The starting design is an antibody Fv that lies across a patch of helices, strand and loop on an ABM domain-containing protein from Chromobacterium. All structures and outcomes here come from prediction rather than measurement, and real binding may differ.

The target, possibly one domain of the full protein: MIVEIVRLRVKPGLSQAFETAWAEASARYLRRQPGYQAHKLGRQLETERDYLLAVQWDSLDAHRAFMDHADFQPFAQSFWHFFDGEPDLIHFQPNPAL

The starting Fv: VH: QVQLVQSGAEVKKPGSSVKVSCKASGGNFSNAQISWVRQAPGQGLEWMGSIFVILDKINYAQKFQGRVTITADESTSTAYMELSSLRSEDTAVYYCARTFLFVLNHWGQGTLVTVSS VL: DIQMTQSPSSVSASVGDRVTITCRASQGDNLYVNWYQQKPGKAPKLLIYASSILQSGVPSRFSGSGSGTDFTLTISSLQPEDFATYYCQQYNGTLTFGQGTKVEIK

Predicted structure:
Amino acid sequence: MIVEIVRLRVKPGLSQAFETAWAEASARYLRRQPGYQAHKLGRQLETERDYLLAVQWDSLDAHRAFMDHADFQPFAQSFWHFFDGEPDLIHFQPNPAL
Amino acid sequence: QVQLVQSGAEVKKPGSSVKVSCKASGGNFSNAQISWVRQAPGQGLEWMGSIFVILDKINYAQKFQGRVTITADESTSTAYMELSSLRSEDTAVYYCARTFLFVLNHWGQGTLVTVSS
Amino acid sequence: DIQMTQSPSSVSASVGDRVTITCRASQGDNLYVNWYQQKPGKAPKLLIYASSILQSGVPSRFSGSGSGTDFTLTISSLQPEDFATYYCQQYNGTLTFGQGTKVEIK
Repeated sequence: MIVEIVRLRVKPGLSQAFETAWAEASARYLRRQPGYQAHKLGRQLETERDYLLAVQWDSLDAHRAFMDHADFQPFAQSFWHFFDGEPDLIHFQPNPAL
Repeated sequence: QVQLVQSGAEVKKPGSSVKVSCKASGGNFSNAQISWVRQAPGQGLEWMGSIFVILDKINYAQKFQGRVTITADESTSTAYMELSSLRSEDTAVYYCARTFLFVLNHWGQGTLVTVSS
Repeated sequence: DIQMTQSPSSVSASVGDRVTITCRASQGDNLYVNWYQQKPGKAPKLLIYASSILQSGVPSRFSGSGSGTDFTLTISSLQPEDFATYYCQQYNGTLTFGQGTKVEIK
């Protein structure tokens, strides 16, 4: 199990529109992917337009496979145009003992 | 500010290979998606393939499958495209472009590869 | 694969004219199209992304519209610096460009 962490910023005035588009796209596409486990999207408290997305996957290969899946394009296209700049992305393996 | 600087022009013989480099500066190279697009003289733009660096995830255009190899070196922030079994119709300008999802928003200066006997 | 067909293949127009370039996808639904400008000897430059969003630093005389399979790029008042070739582009797992439209100022 791995966690994909995405830090992103949306264009001024578009946070609510982004959240609505994300909720629909994640429900329609992301939650149904092979190897998907869970996700959370949160707004950063210290700024107005910044978000943290965490997605749990069975493996890194599950994330790679989603990017080849027919759902990836309509998923990403639902909300990527709200972004102000490119998001930052990392993956890590949680340690349950910590 | 993202910048992409490509290697210099090359003259090649049919049957040989060419490897074009694309050095990135500015931005986060690990999160980069680098696309390779070529343009034959007087022709339009033709996508060859892309790499999403952090995932080491590579997609090739079907036309070039088996002849093109795309790689990235994070230690030098450089992407590479190698095209093998060159033919005269491979004479083109080869561009790299930083891609965010579906948009090629920063382009290298282009590399002319001339294939002649 | 989705084919992108641009029309016209070339246009000759005067400074101040309104120029419209169309791009049609062979299939698909809910597509987004990007537009690029390329001047001779230069790399392409992004003008419009997500069908209608103007890239930063691009003059407001450029606009994009469309949905489904039909998309347009409009130059509301052609300027001498707009002499170039224009390309549409879509993504559906692969990147596909239209064949280009050459705009000549006459």

Binder residues carry H: or L: for the heavy or light chain and are numbered sequentially along each; target residues have no prefix. CDR-H3 lays its hydrophobic side chains over F72, A76, W80 and F83, while H:R98 forms a salt bridge with E86. CDR-H2 covers the helix from L60 to D68 and reaches L89 and H91 in the strand, where H:N31 of CDR-H1 also sits. The light chain meets Q73, Q77, W80, H81 and K11.

The first variant is L:L31K, at a CDR-L1 leucine that only grazes Q73. It ranks better and becomes the running best. The lysine just brushes Q77, but elsewhere H:N105 gains a hydrogen bond to E86, H:R98 and L:Y91 add contact with E86 and Q73, and H:F102 loses F72. Lysine may suit this polar rim better than leucine, though its own contacts hardly explain the gain.

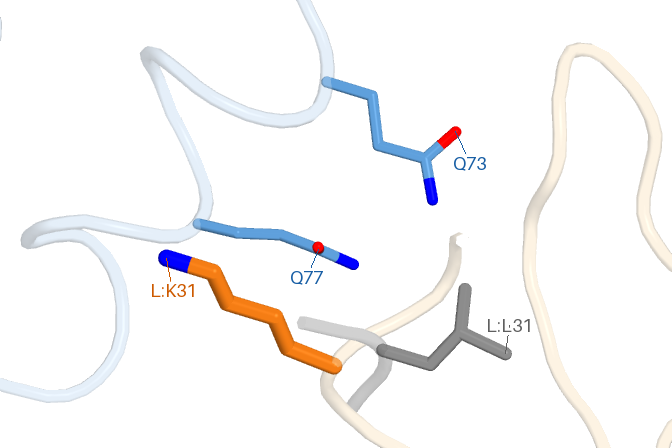
L:L31K near Q73 and Q77, with the old side chain in gray, the new one in orange and target residues in blue. The close-ups each come from a single predicted structure, whose polar contacts are dashed; some don't hold up in repeat predictions, and the text doesn't count them.

Next comes H:L101F+L:A50K. The CDR-H3 leucine rests against F72 and W80, and the CDR-L2 alanine against W80 and H81. The predicted effect is positive, and both replacements are carried forward. H:F101 lies against A76, W80 and F83, and H:F102 regains F72, while L:K50 hydrogen-bonds to H81 and the backbone of Q77. Added aromatic surface and new polar bonds are both plausible causes, which this pair cannot separate.

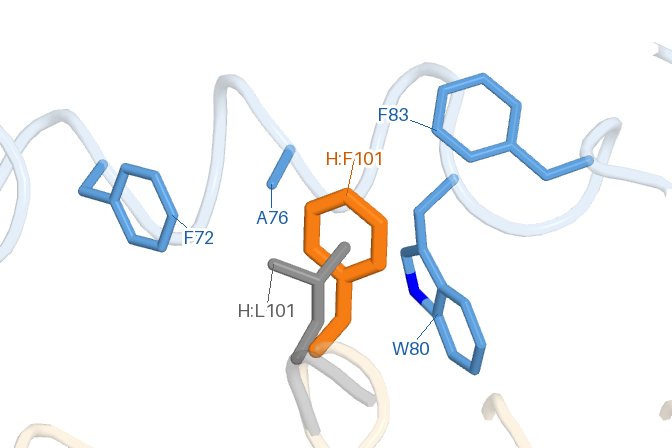
H:L101F with target residues F72, A76, W80 and F83.

H:S30R replaces a CDR-H1 serine that has no stable contact with the target. The ranking is essentially unchanged, so the serine stays. Arginine finds no lasting partner either, probably remaining in solvent, and a new hydrogen bond from H:N28 to D88 brings no evident benefit.

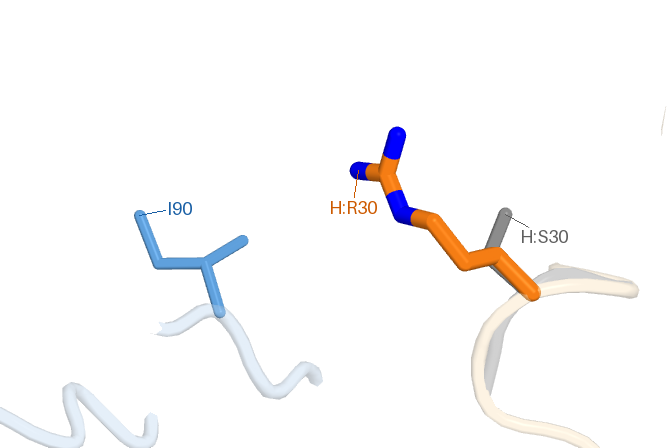
H:S30R with target residue I90.

In H:R98P+H:F101W, the arginine being replaced pairs with E86, and the phenylalanine touches A76, W80 and F83. The result is a large predicted loss. Proline makes no steady contact, and tryptophan lies against W80, F83 and P87. H:F100 loses W80 and F83, and H:V103 loses W80, although H:N28 and H:N59 gain hydrogen bonds. The missing salt bridge, a backbone constrained by proline or crowding by tryptophan could each be responsible.

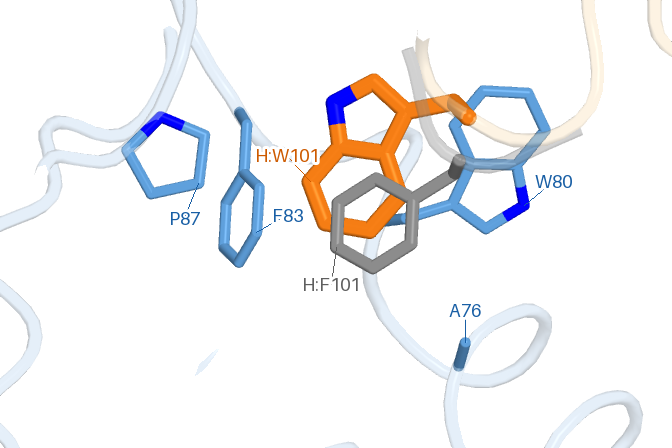
H:F101W with target residues A76, W80, F83 and P87.

L:L95F changes a CDR-L3 leucine with no sustained target contact. This variant is superior by the score and takes over as the running best. The phenylalanine makes no such contact either, so the interface offers no explanation. It might support the neighbouring loops from within the Fv, but that is conjecture.

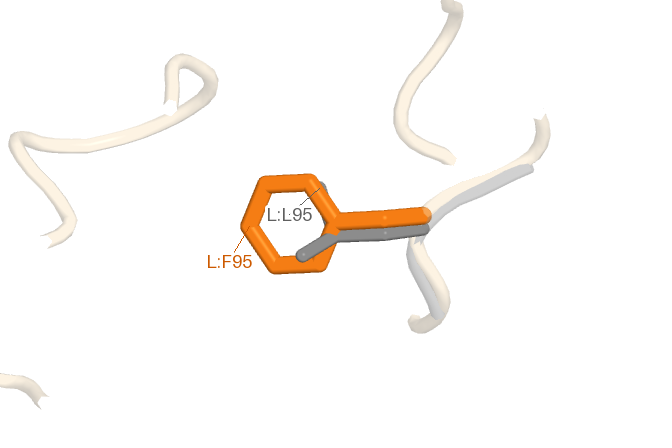
L:L95F, with no target residue close enough to be drawn.

H:F101Y adds a hydroxyl to a ring that, in the running best, touches F72, A76, W80 and F83. The predicted effect is neutral, and phenylalanine is retained. Tyrosine meets the same residues, suggesting that the ring does the work and the hydroxyl is simply tolerated.

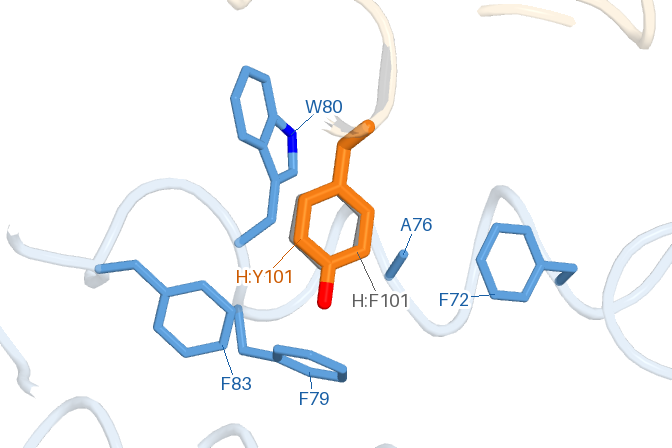
H:F101Y among target residues F72, A76, F79, W80 and F83.

H:F102T+L:K50L alters both chains. The phenylalanine lies along the helix over F72, Q73, A76, Q77 and W80, and the lysine bonds to H81 and the Q77 backbone. The pair ranks far worse. Threonine only skims Q77 and W80, while leucine touches W80 and H81 without hydrogen bonding. A broad nonpolar contact and a polar anchor disappear together, and either could contribute to the loss.

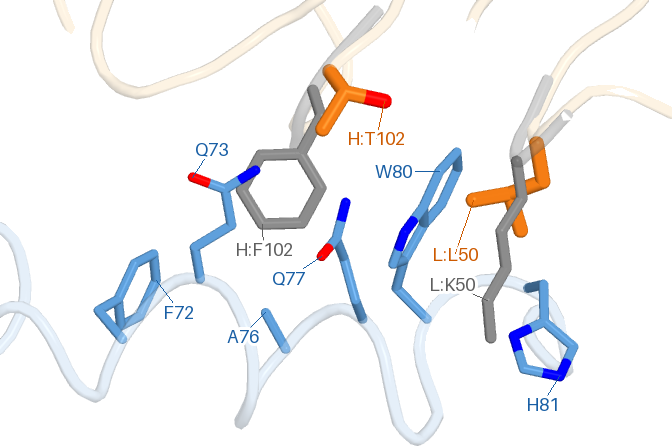
H:F102T+L:K50L with target residues F72, Q73, A76, Q77, W80 and H81.

H:N31W replaces the asparagine that sits against D88 and L89 and hydrogen-bonds to the L89 backbone. By the score it is greatly inferior. Tryptophan contacts P87 and L89, the hydrogen bond is gone, and the Fv settles differently on the target. An exposed strand backbone offers polar groups in fixed directions, which a compact amide can probably meet much more easily than a bulky indole.

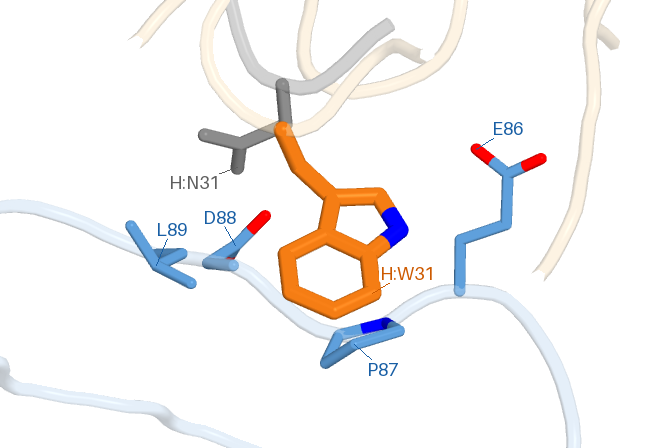
H:N31W beside target residues E86, P87, D88 and L89.

H:F101L restores the original leucine in place of the ring touching F72, A76, W80 and F83. It ranks about level with the running best, which keeps its phenylalanine. Leucine holds F72, A76 and W80 but misses F83; elsewhere H:N105 bonds to E86 and H:L55 loses H63. Aromaticity appears unnecessary here, and the earlier gain from H:L101F+L:A50K probably owes more to the lysine.

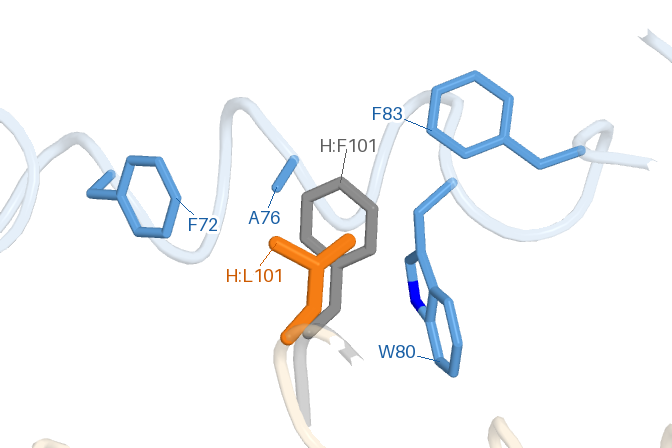
H:F101L with target residues F72, A76, W80 and F83.

L:Y91H changes a CDR-L3 residue whose backbone hydrogen-bonds to Q73. There is no appreciable predicted gain or loss, and tyrosine stays. Histidine preserves the bond, as one would expect when the main chain supplies it.

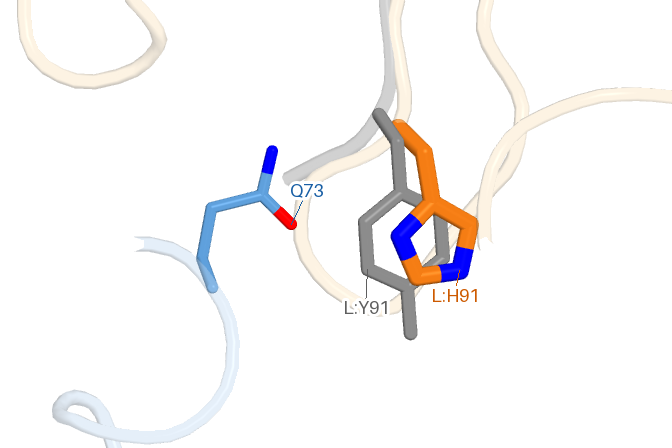
L:Y91H next to target residue Q73.

With L:I53L, the CDR-L2 isoleucine resting on H81 becomes its isomer. The score scarcely moves, and the replacement is not kept. Leucine touches H81 too, so the branching of this hydrophobic side chain seems to matter little.

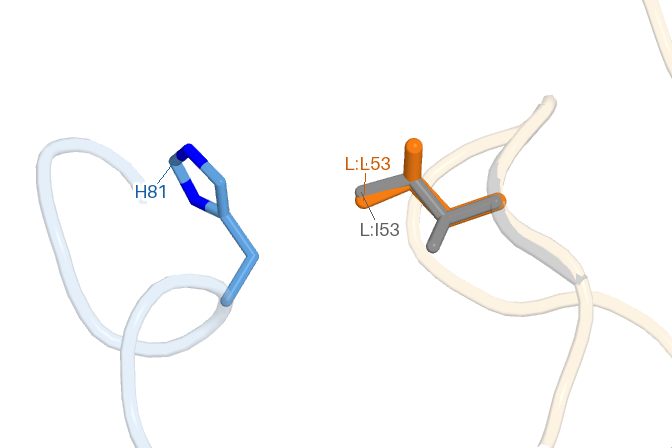
L:I53L next to target residue H81.

L:K50L now appears alone, replacing the lysine that bonds to H81 and the Q77 backbone. The predicted effect is negative. Leucine lies against W80 and H81, and L:Y91 adds contact with Q73, but the lysine's hydrogen bonds are lost. Alanine also made only nonpolar contact here, so a donor with enough reach seems to be what counts. This loss is smaller than that of H:F102T+L:K50L, implying that removing the H:F102 ring carries a cost of its own.

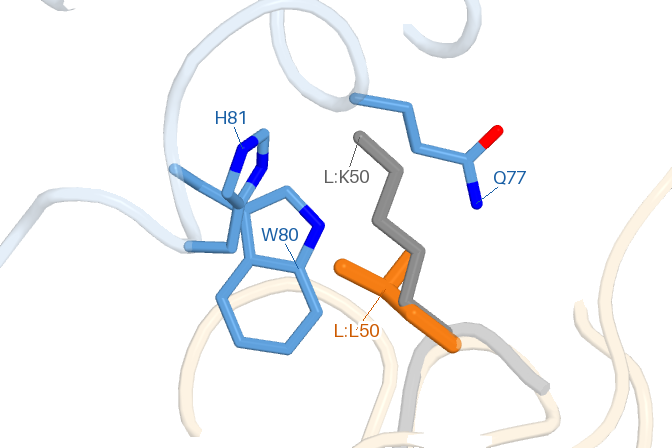
L:K50L with target residues Q77, W80 and H81.

L:Y49E changes a framework tyrosine that hydrogen-bonds to K11 and leans against W80 and H81. It ranks worse. Glutamate keeps only W80, forming no salt bridge with K11 despite its complementary charge, and H:L55 loses H63. Tyrosine probably fits because its ring covers the aromatic residues while holding the hydroxyl within reach of K11.

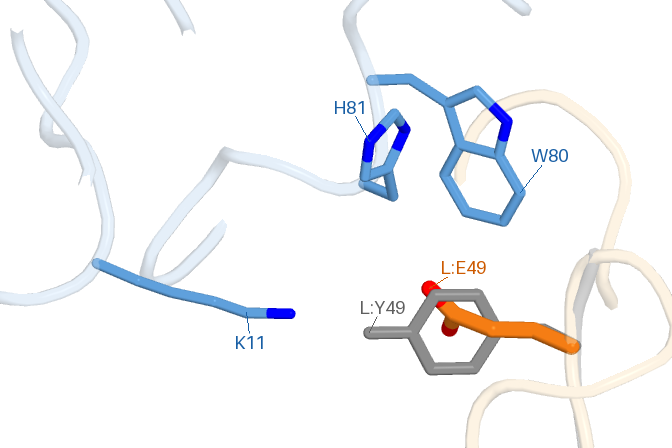
L:Y49E with target residues K11, W80 and H81.

H:F101T puts a small polar residue in place of the phenylalanine contacting F72, A76, W80 and F83. A predicted loss follows. Threonine reaches only W80, while elsewhere L:Y91 adds contact with Q73 and H:L55 loses H63. Since leucine, phenylalanine and tyrosine fare alike, this hollow seems to need sufficient nonpolar bulk more than any particular shape.

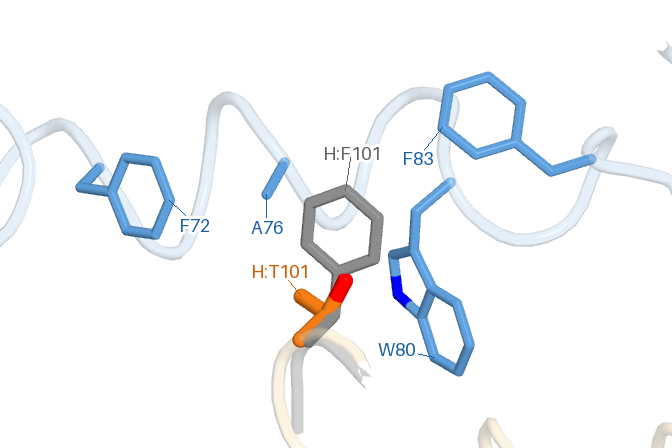
H:F101T with target residues F72, A76, W80 and F83.

L:N92Y enlarges a CDR-L3 asparagine at the fringe of Q73. The variant is neither superior nor inferior by the score, and asparagine remains. Tyrosine makes the same glancing contact, so its extra surface apparently goes unused.

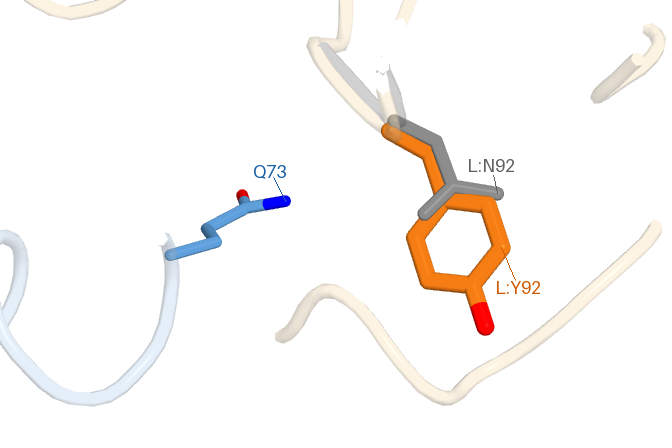
L:N92Y near target residue Q73.

In H:N28H+H:L55T, the asparagine lightly touches D88, while the leucine nestles among L60, H63, R64 and H91 and bonds to R64 through its backbone. The predicted effect is strongly negative. Histidine makes fuller contact with D88. Threonine keeps L60, R64 and the backbone bond and picks up M67, but loses H63 and H91. H:K57 also loses contact with R64, although H:I54 now reaches H91 and H:N105 bonds to E86. Poorer filling between helix and strand is a plausible cause, but neither replacement is tested alone.

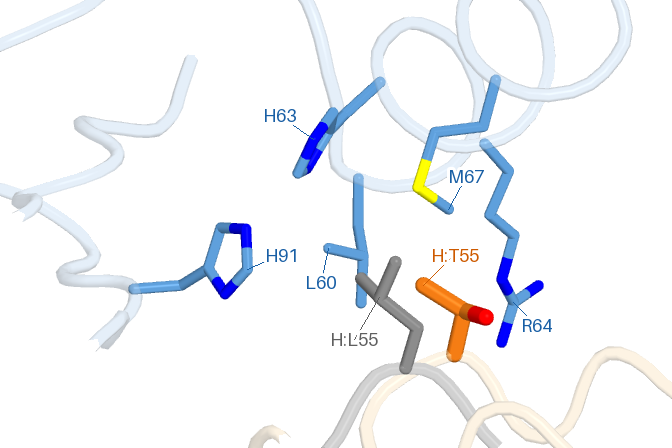
H:L55T with target residues L60, H63, R64, M67 and H91.

The best design overall is L:L31K+H:L101F+L:A50K+L:L95F. It ranks far better than the start, and its interface is predicted with confidence.

Its sequence: VH: QVQLVQSGAEVKKPGSSVKVSCKASGGNFSNAQISWVRQAPGQGLEWMGSIFVILDKINYAQKFQGRVTITADESTSTAYMELSSLRSEDTAVYYCARTFFFVLNHWGQGTLVTVSS VL: DIQMTQSPSSVSASVGDRVTITCRASQGDNKYVNWYQQKPGKAPKLLIYKSSILQSGVPSRFSGSGSGTDFTLTISSLQPEDFATYYCQQYNGTFTFGQGTKVEIK

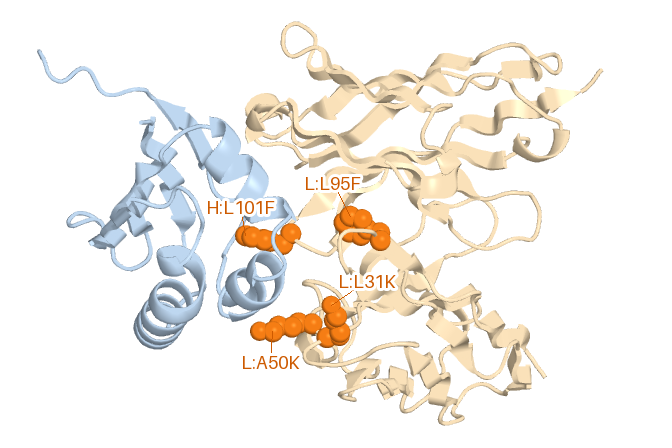
The whole final complex, with the target in pale blue, the binder in pale orange and side chains that differ from the start as orange spheres.

For this target, the predictions favor a hydrophobic CDR-H3 surrounded by well-placed polar partners. H:F100, H:F101, H:F102 and H:V103 cover the surface around W80. Position H:101 takes leucine, phenylalanine or tyrosine, and H:102 appears to need a large side chain like its phenylalanine. Around this centre, the preferred residues are a compact hydrogen-bonding asparagine at H:31 for the L89 backbone, tyrosine at L:49 for K11, W80 and H81, and lysine at L:50 for Q77 and H81.

H:R98 against E86 and H:L55 between helix and strand are sensible to keep, though the evidence comes only from paired replacements. H:F52 and H:I54 on L89, and the H:K57 salt bridge to D68, persist but are untested. L:K31 and L:F95 improve the ranking without a clear explanation in their own contacts, while the replacements tried at H:30, L:53, L:91 and L:92 make little difference. The predictions argue against small polar residues in the hydrophobic centre, a bulky ring at H:31, and giving up the hydrogen bonds at L:49 or L:50 for charge or nonpolar contact alone.